Side-chain changes in a minibinder against a Strophariaceae DUF5648 protein

The target is a DUF5648 domain-containing protein from Strophariaceae, possibly a single domain of it: MYIIFTVFATLLTQAAFGQARALPQRRSAETCADPSLAVVWTEAYAPANTAHTVAPRWLLSADASTQFEGDMFLAWQTPQDFTIPFYRLFNPTTTDWILAISTDGTAPIVQGFRDATIVGYAYSTQVCGSVPLLGASLPSRDDHYYTTSANDHTSLLANGWVDAEIAVFVLPLPSGMYSLPLLEEPNDNQS

The starting minibinder is: MSNIKIKEVEINPFGSIHVYISADKYFVDVVKLDGEKEDSLVEVNVFDKSGTLLTSLEFTGSSEIDEVIEELKSFFTKEELDFIKFILKLLLQ

This is the structural model for those sequences.
């Protein structure tokens, strides 16, 4: 077999088997990652950096260097079908954190920011009941804030924050089921 | 020896349970999805202390626990592995 056929066979092997595995792709926009694998993410403030970030709640509860500001959304911490990784980057000059996505499988490059690290997985578009994770920046303090609350985002803009790009699309926190007593420690109502 | 402990237990609103374990070098997330005892899907996720995912293992049923522990030997001491194994056995009872 001649070189053109080898390249064609290689493309058929990768594309055809990938296409064959993905042949029912007509329903891909209606296919969702498993929400039972999503975890709670929270907003936190790091006084030493004068900066906000988001992270899984379990990760921050062990971190005395941050102040918990509230549970915000559900997202994944492991790779999931139909999701993309989102990265956190840090500017060591301004002590600012941002979220960014990769669209080409490589770490995003943002001027002044370094140490791009995958911190989670979420949707790139609004599918499966997801909502935008809205960003705002405050350049006078070199800070970014992320929220799923359109009202909170509007309030930030009214208070001098600048609208930033939508970071990703995440699952909203479910309402209504926090009456379970197992969330209370018997003698520790101050944590 | 190691100062391994349960850091947090989280019940996902959609029915999974996560047991987060703090070990010397790493964090471990043991997540059990809903299912029958023999068909329960379990994930074991290993993170560095900054929260970066290093590896993810999936298995079903308690019969695979020893194989999972063998896969984790490069990350943990024997004492840490014994603790993780104990947690896996409790979740899969």
């Amino acid at each position: 077999m001649y070189i053109i056929f080898t390249v064609f066979a290689t493309l058929l092997t990768q594309a055809a088997f990938g296409q064959a595995r993905a042949l029912p792709q007509r329903r891909s926009a209606e296919t969702c990652a498993d929400p039972s694998l999503a975890v709670v993410w929270t907003e936190a403030y790091a006084p030493a950096n004068t900066a906000h970030t988001v992270a899984p709640r379990w990760l921050l509860s062990a971190d005395a260097s941050t102040q918990f500001e509230g549970d915000m959304f559900l997202a994944w911490q492991t790779p999931q079908d139909f999701t993309i990784p989102f990265y956190r980057l840090f500017n060591p000059t301004t002590t600012d954190w941002i979220l960014a996505i990769s669209t080409d499988g490589t770490a995003p490059i943002v001027q002044g920011f370094r140490d791009a690290t995958i911190v989670g997985y979420a949707y790139s578009t609004q599918v499966c009941g997801s909502v935008p994770l809205l960003g705002a920046s405050l350049p006078s303090r070199d800070d970014h804030y992320y929220t799923t609350s359109a009202n909170d985002h509007t309030s930030l803009l009214a208070n001098g924050w600048v609208d930033a790009e939508i970071a990703v699309f995440v699952l909203p926190l479910p309402s209504g089921m926090y009456s379970l007593p197992l969330l209370e420690e018997p003698n520790d109502n101050q944590s | 020896m190691s100062n391994i402990k349960i850091k947090e237990v989280e019940i996902n609103p959609f029915g999974s349970i996560h047991v987060y374990i703090s070990a010397d070098k790493y964090f471990v997330d043991v997540v059990k999805l809903d299912g029958e005892k023999e068909d329960s899907l379990v994930e074991v996720n290993v993170f560095d202390k900054s929260g970066t995912l290093l590896t993810s293992l999936e298995f079903t049923g308690s019969s695979e626990i020893d194989e999972v522990i063998e896969e984790l030997k490069s990350f943990f001491t024997k004492e840490e592995l014994d603790f993780i194994k104990f947690i896996l056995k409790l979740l899969l009872q």

All structures here are computed, and each effect comes from scoring a predicted interface rather than from a measurement.

The first mutant changes S to A at position 50 and L to I at position 53, and it is a poorer predicted binder than the starting design. Both are loop residues. S50 only grazes the target's L59 and R88, and alanine keeps just the faint L59 contact. I53 rests against the target's T78, as leucine does. The binder shifts and its N45 also reaches T78, so the contacts offer no clear reason for the drop. The starting design remains the template, the best design so far, on which each mutant is built.

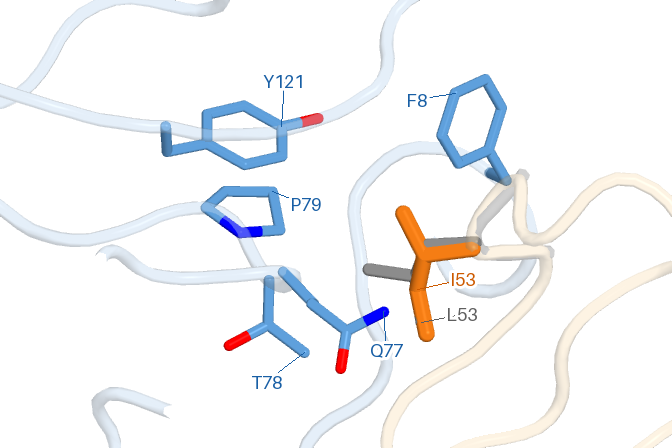
L to I at position 53 near the target's Q77, T78 and P79, with the old side chain gray, the new one orange and target residues blue. Dashes in these pictures mark polar contacts in a single prediction; the text follows the consensus of the predictions, so the two can differ.

With I to V at position 11 and Y to S at position 20, computed binding is essentially unchanged. Position 11, on the first strand, has no steady target contact either way. Y20, on the second strand, lies against the target's W58 and hydrogen bonds to its Q77, while serine keeps only the W58 contact. The binder moves and its H18 gains hydrogen bonds to the backbone of target S36 and A38, which may offset the loss. The template stays.

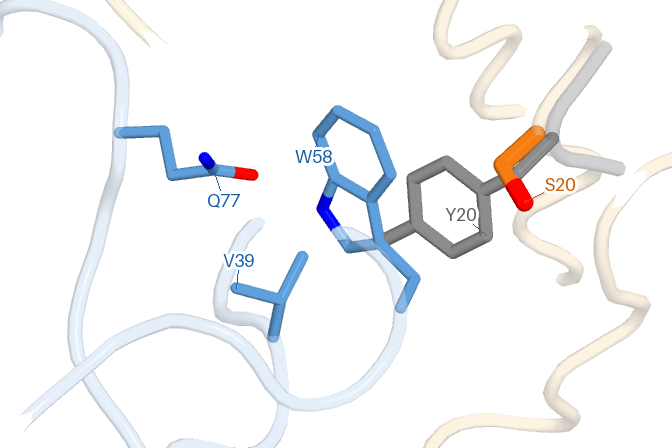
Y to S at position 20, with the target's V39, W58 and Q77.

Changing F to Y at position 14 and L to K at position 33 is computed to be favorable. In its loop, Y14 covers the same target residues as phenylalanine: P35, S36 and L74. On the third strand, K33 keeps leucine's contact with target L37 and adds a salt bridge to D34. Lysine suits such a spot, since its long stem can lie on a nonpolar neighbor while its tip reaches an acid. The binder also resettles, with its H18 bonding to the target's S36 backbone. Either change could be responsible, and both enter the template.

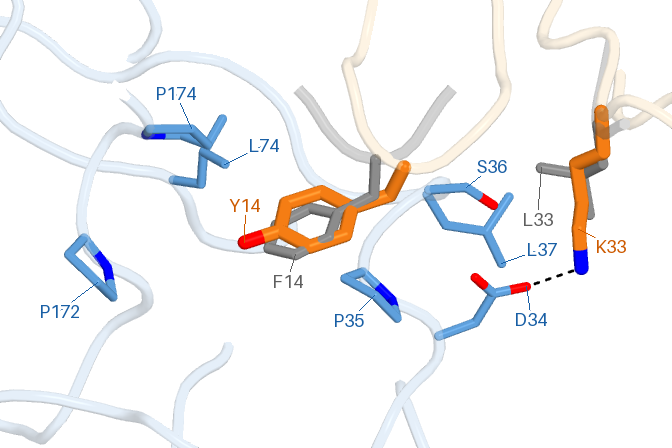
F to Y at position 14 and L to K at position 33, with the target's D34, P35, S36, L37 and L74.

P to L at position 13, together with F to Y at position 59, is predicted to be tolerated, with no real gain. The loop proline touches the target's P174 and M177, whereas leucine touches only P174. Binder position 59 has no steady contact. In the shifted complex, the binder's E10 lets go of target V40 and its N12 loses a bond to the P35 backbone. Possibly in compensation, binder K7 bonds to the target's S61 backbone and binder T52 meets target T117. Neither change is kept.

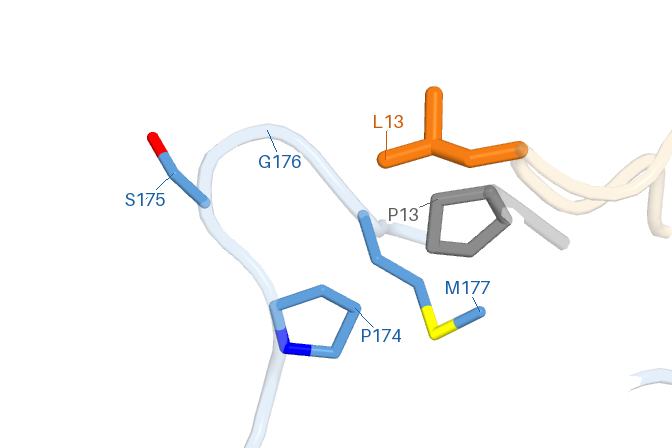
P to L at position 13, beside the target's P174, G176 and M177.

Computed binding holds level for S to L at position 62 with E to Q at position 64. Both sit in the binder's first helix and make no lasting contact with the target before or after, which fits the flat result. A new hydrogen bond from binder K7 to the target's S61 backbone brings no evident benefit, and the template is unchanged.

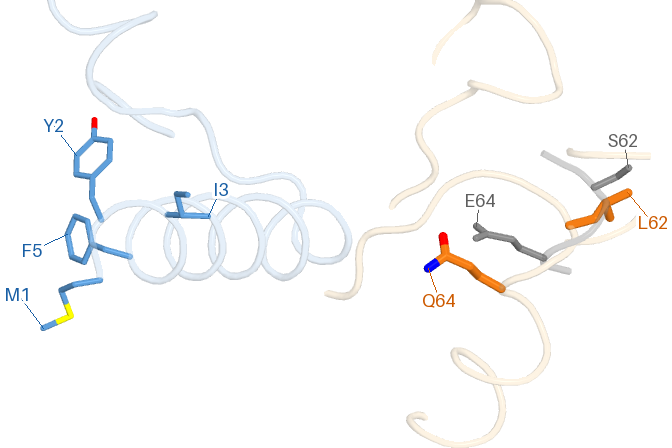
S to L at position 62 and E to Q at position 64, with the target's M1, Y2, I3 and F5.

The mutant with E to D at position 8 and E to Q at position 43 is a better predicted binder. E8, on the first strand, forms a salt bridge with the target's R57, a hydrogen bond with S179 and contacts with W58 and S179. The shorter aspartate merely brushes W58 and S61. Position 43, on the fourth strand, only skims target L37 and T78 with either residue. As the binder shifts, its K7 gains target L59 but loses a bond to the W58 backbone, its P13 gains L74, and its K33 leaves L37. A better overall fit or the removal of a negative charge might help, but the contacts do not settle it. Both changes are carried forward.

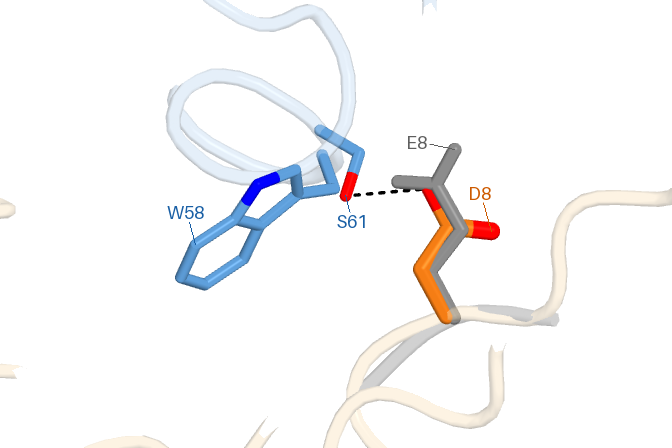
E to D at position 8, near the target's W58 and S61.

K to R at position 7 plus Y to I at position 14 is predicted to be severely damaging. On the first strand, K7 lies against the target's W58 and L59, while arginine hydrogen bonds to their backbone instead. I14 still touches target P35 and S36 but no longer L74. Nearby, binder P13 also loses L74, and binder N12 and H18 lose interactions with S36. A short, branched side chain may be unable to span the patch that the ring covers, though arginine could share the blame. The template is retained.

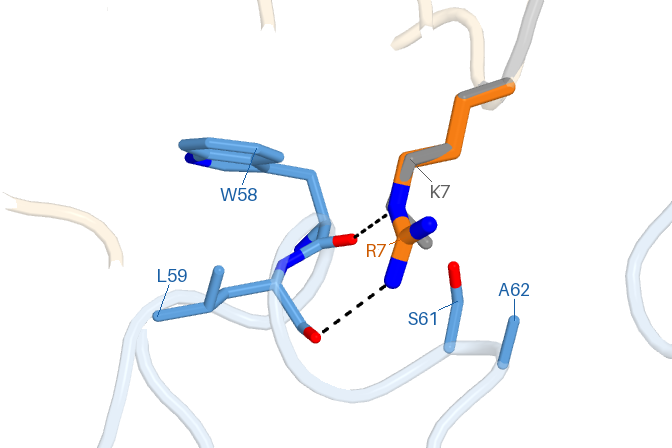
K to R at position 7, with the target's W58, L59 and S61.

Computed binding goes down with E to L at position 10 and L to I at position 57. E10, on the first strand, both touches the target's V40 and hydrogen bonds to its backbone. Leucine touches V40 and M177 but has no polar group to make that bond. Binder position 57 has no steady contact. The binder's I11 gains a backbone pairing with target Y178, while its K7 loses L59 and its P13 loses L74. The missing V40 bond may contribute, although the mutant with leucine at position 13 loses it without a net cost. These changes are dropped.

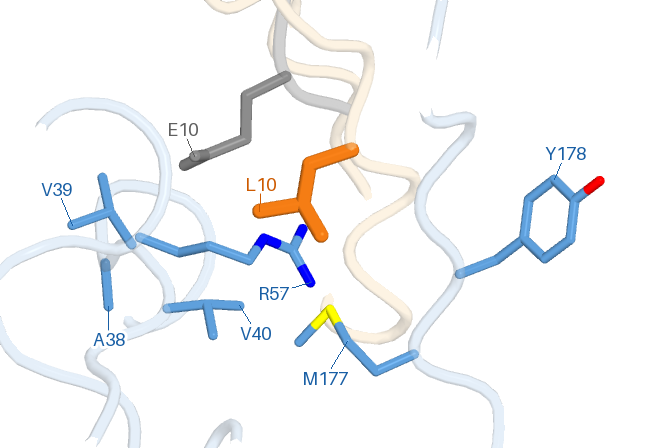
E to L at position 10, with the target's V39, V40, M177 and Y178.

Next come Y to F at position 20 and K to L at position 33, which leave computed binding about where it is. In this template Y20 touches the target's W58 without bonding to Q77, so its hydroxyl looks expendable, and phenylalanine contacts both W58 and V39. L33 trades lysine's salt bridge to target D34 and contact with S36 for a contact with L37. The salt bridge therefore seems dispensable, unless the extra nonpolar contact is masking its loss. The template keeps Y20 and K33.

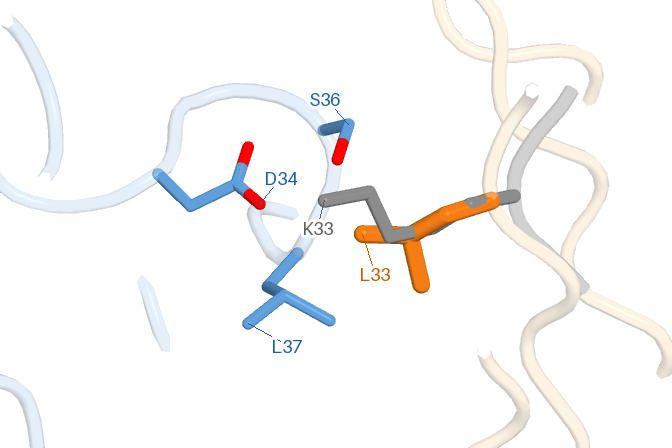
K to L at position 33, with the target's D34, S36 and L37.

Changing P to V at position 13 and Y to Q at position 14 is computed to be strongly unfavorable. P13 touches the target's L74, P174 and M177, whereas valine touches G176 and M177. Q14 holds on to target P35 and S36 but loses L74, so neither loop residue now covers that leucine. The binder shifts, and its E10 and N12 lose their bonds to the target's V40 and P35 backbone. Replacing a rigid proline and a broad ring together plausibly unseats the loop. The template stands.

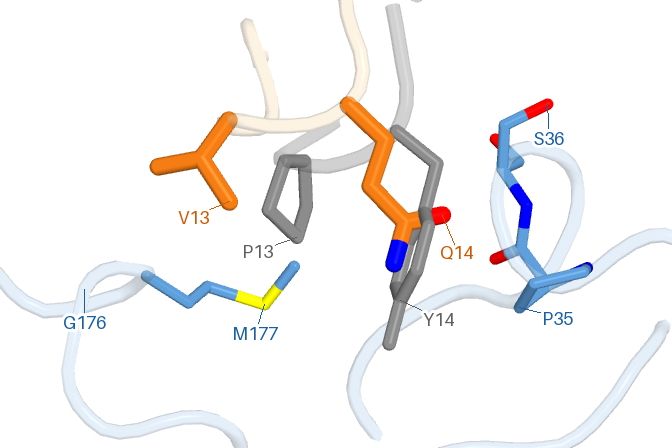
P to V at position 13 and Y to Q at position 14, with the target's P35, S36, G176 and M177.

E to Q at position 10 with Y to F at position 20 is predicted to be neutral. Glutamine preserves the hydrogen bond to the target's V40 backbone and adds a contact with M177, suggesting that this bond needs no charge. F20 again touches target V39 and W58. Elsewhere, binder I11 pairs with target Y178, while binder K7 loses W58 and L59 and binder P13 loses L74. Gains and losses apparently balance, and the mutant is not adopted.

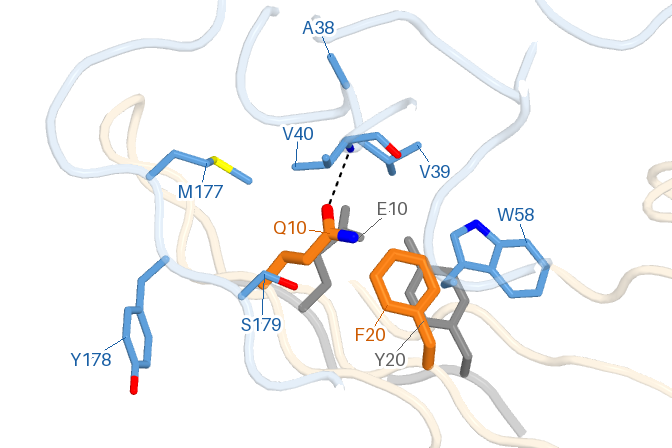
E to Q at position 10 and Y to F at position 20, with the target's V39, V40, W58 and M177.

A poorer predicted binder results from F to W at position 47 and E to A at position 58. F47, on the fourth strand, sits against the target's W58 and Q77, and tryptophan extends this to T78. However, the binder moves, costing its N45 the T78 contact, its K7 the L59 contact and its H18 a bond to the A38 backbone. The larger ring may crowd the interface. Binder position 58 is barely in reach of the target with either residue. Neither change is kept.

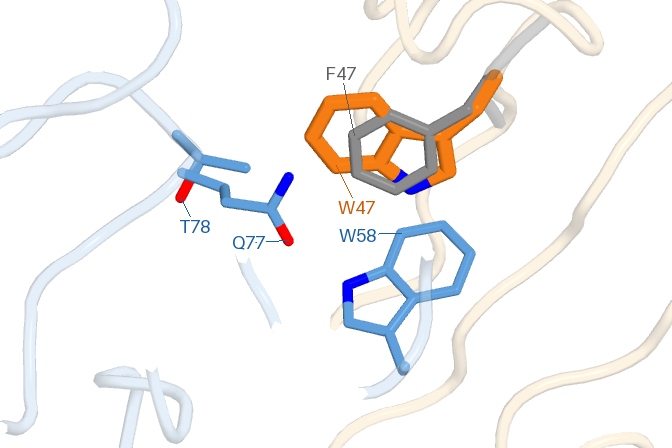
F to W at position 47, with the target's W58, Q77 and T78.

Computed binding also falls for F to V at position 47 with E to L at position 58. The small valine reaches target W58 but not Q77, and binder position 58 loses its faint touch on target R26. Phenylalanine may be the best-fitting size of the three, but both mutants also remove the binder's E58, so that remains an inference. The template keeps F47 and E58.

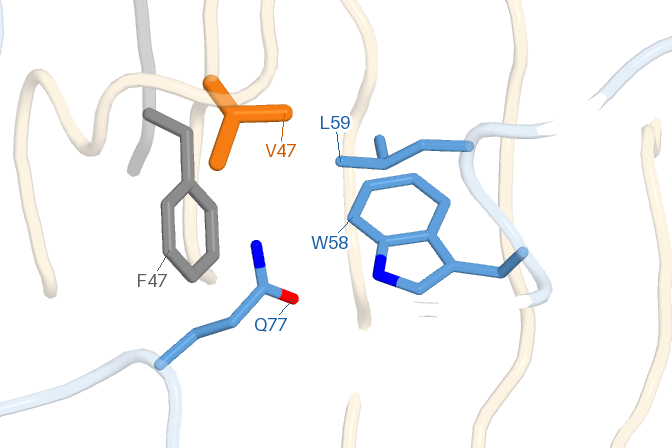
F to V at position 47, with the target's W58, L59 and Q77.

The combination of Y to I at position 14 and L to F at position 54 is computed to be unfavorable. Binder position 54, on the fifth strand, has no steady target contact with either side chain. As before, I14 keeps target P35 and S36 but misses L74, binder P13 loses L74 too, and binder H18 loses its bond to the S36 backbone. Seeing the pattern again with K7 intact strengthens the case for a ring at position 14. The template is left alone.

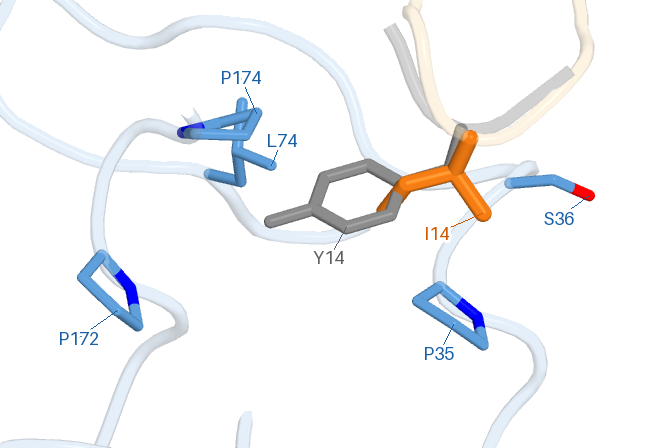
Y to I at position 14, with the target's P35, S36 and L74.

Y to F at position 20 with L to Y at position 53 is predicted to be advantageous. F20 adds target V39 to its W58 contact, and binder D8 now rests on W58. In the loop, L53 touches only the target's T78, while tyrosine covers T78 and P79, and aromatic rings often lie well against proline. Since F20 appears in earlier mutants without a net gain, Y53 is the likelier contributor, though it is never tested alone. Both changes join the template.

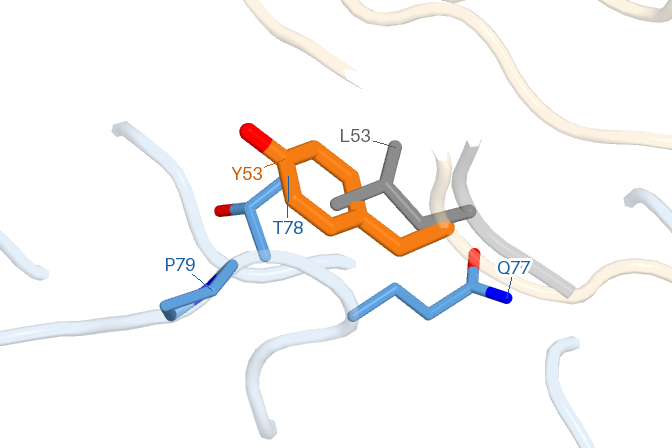
L to Y at position 53, with the target's Q77, T78 and P79.

This template is the best design overall and a far better predicted binder than the start, with a confidently modelled interface. It carries D8, Y14, F20, K33, Q43 and Y53: MSNIKIKDVEINPYGSIHVFISADKYFVDVVKKDGEKEDSLVQVNVFDKSGTYLTSLEFTGSSEIDEVIEELKSFFTKEELDFIKFILKLLLQ

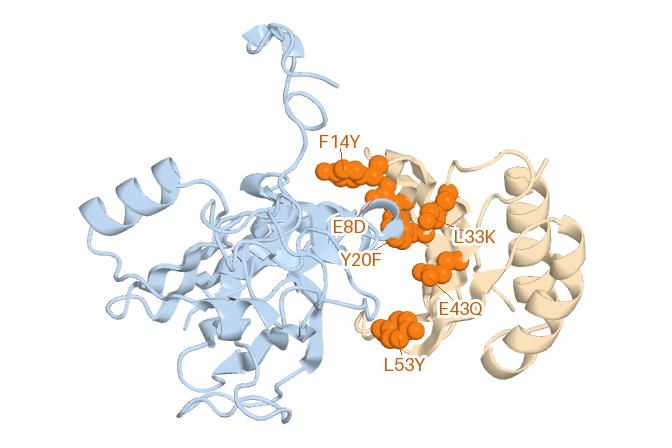
The whole final complex, with the target pale blue, the binder pale orange and side chains that differ from the start as orange spheres.

For this target, the predictions favor an aromatic ring at binder position 14 spanning target P35, S36 and L74, next to a proline at 13, although leucine there is tolerated. They favor surrounding the target's W58 with binder K7, F20, F27 and F47, with some latitude at 20, and a tyrosine at 53 over target T78 and P79. Binder N12, S16 and H18, never varied here, supply hydrogen bonds to the target backbone from P35 to A38, and glutamate or glutamine at 10 does the same at V40. Salt bridges from positions 8 and 33 look optional. The things to avoid, each seen only alongside a second change, are isoleucine or glutamine at 14, tryptophan or valine at 47, leucine at 10 and, less certainly, arginine at 7, valine at 13 and isoleucine at 53.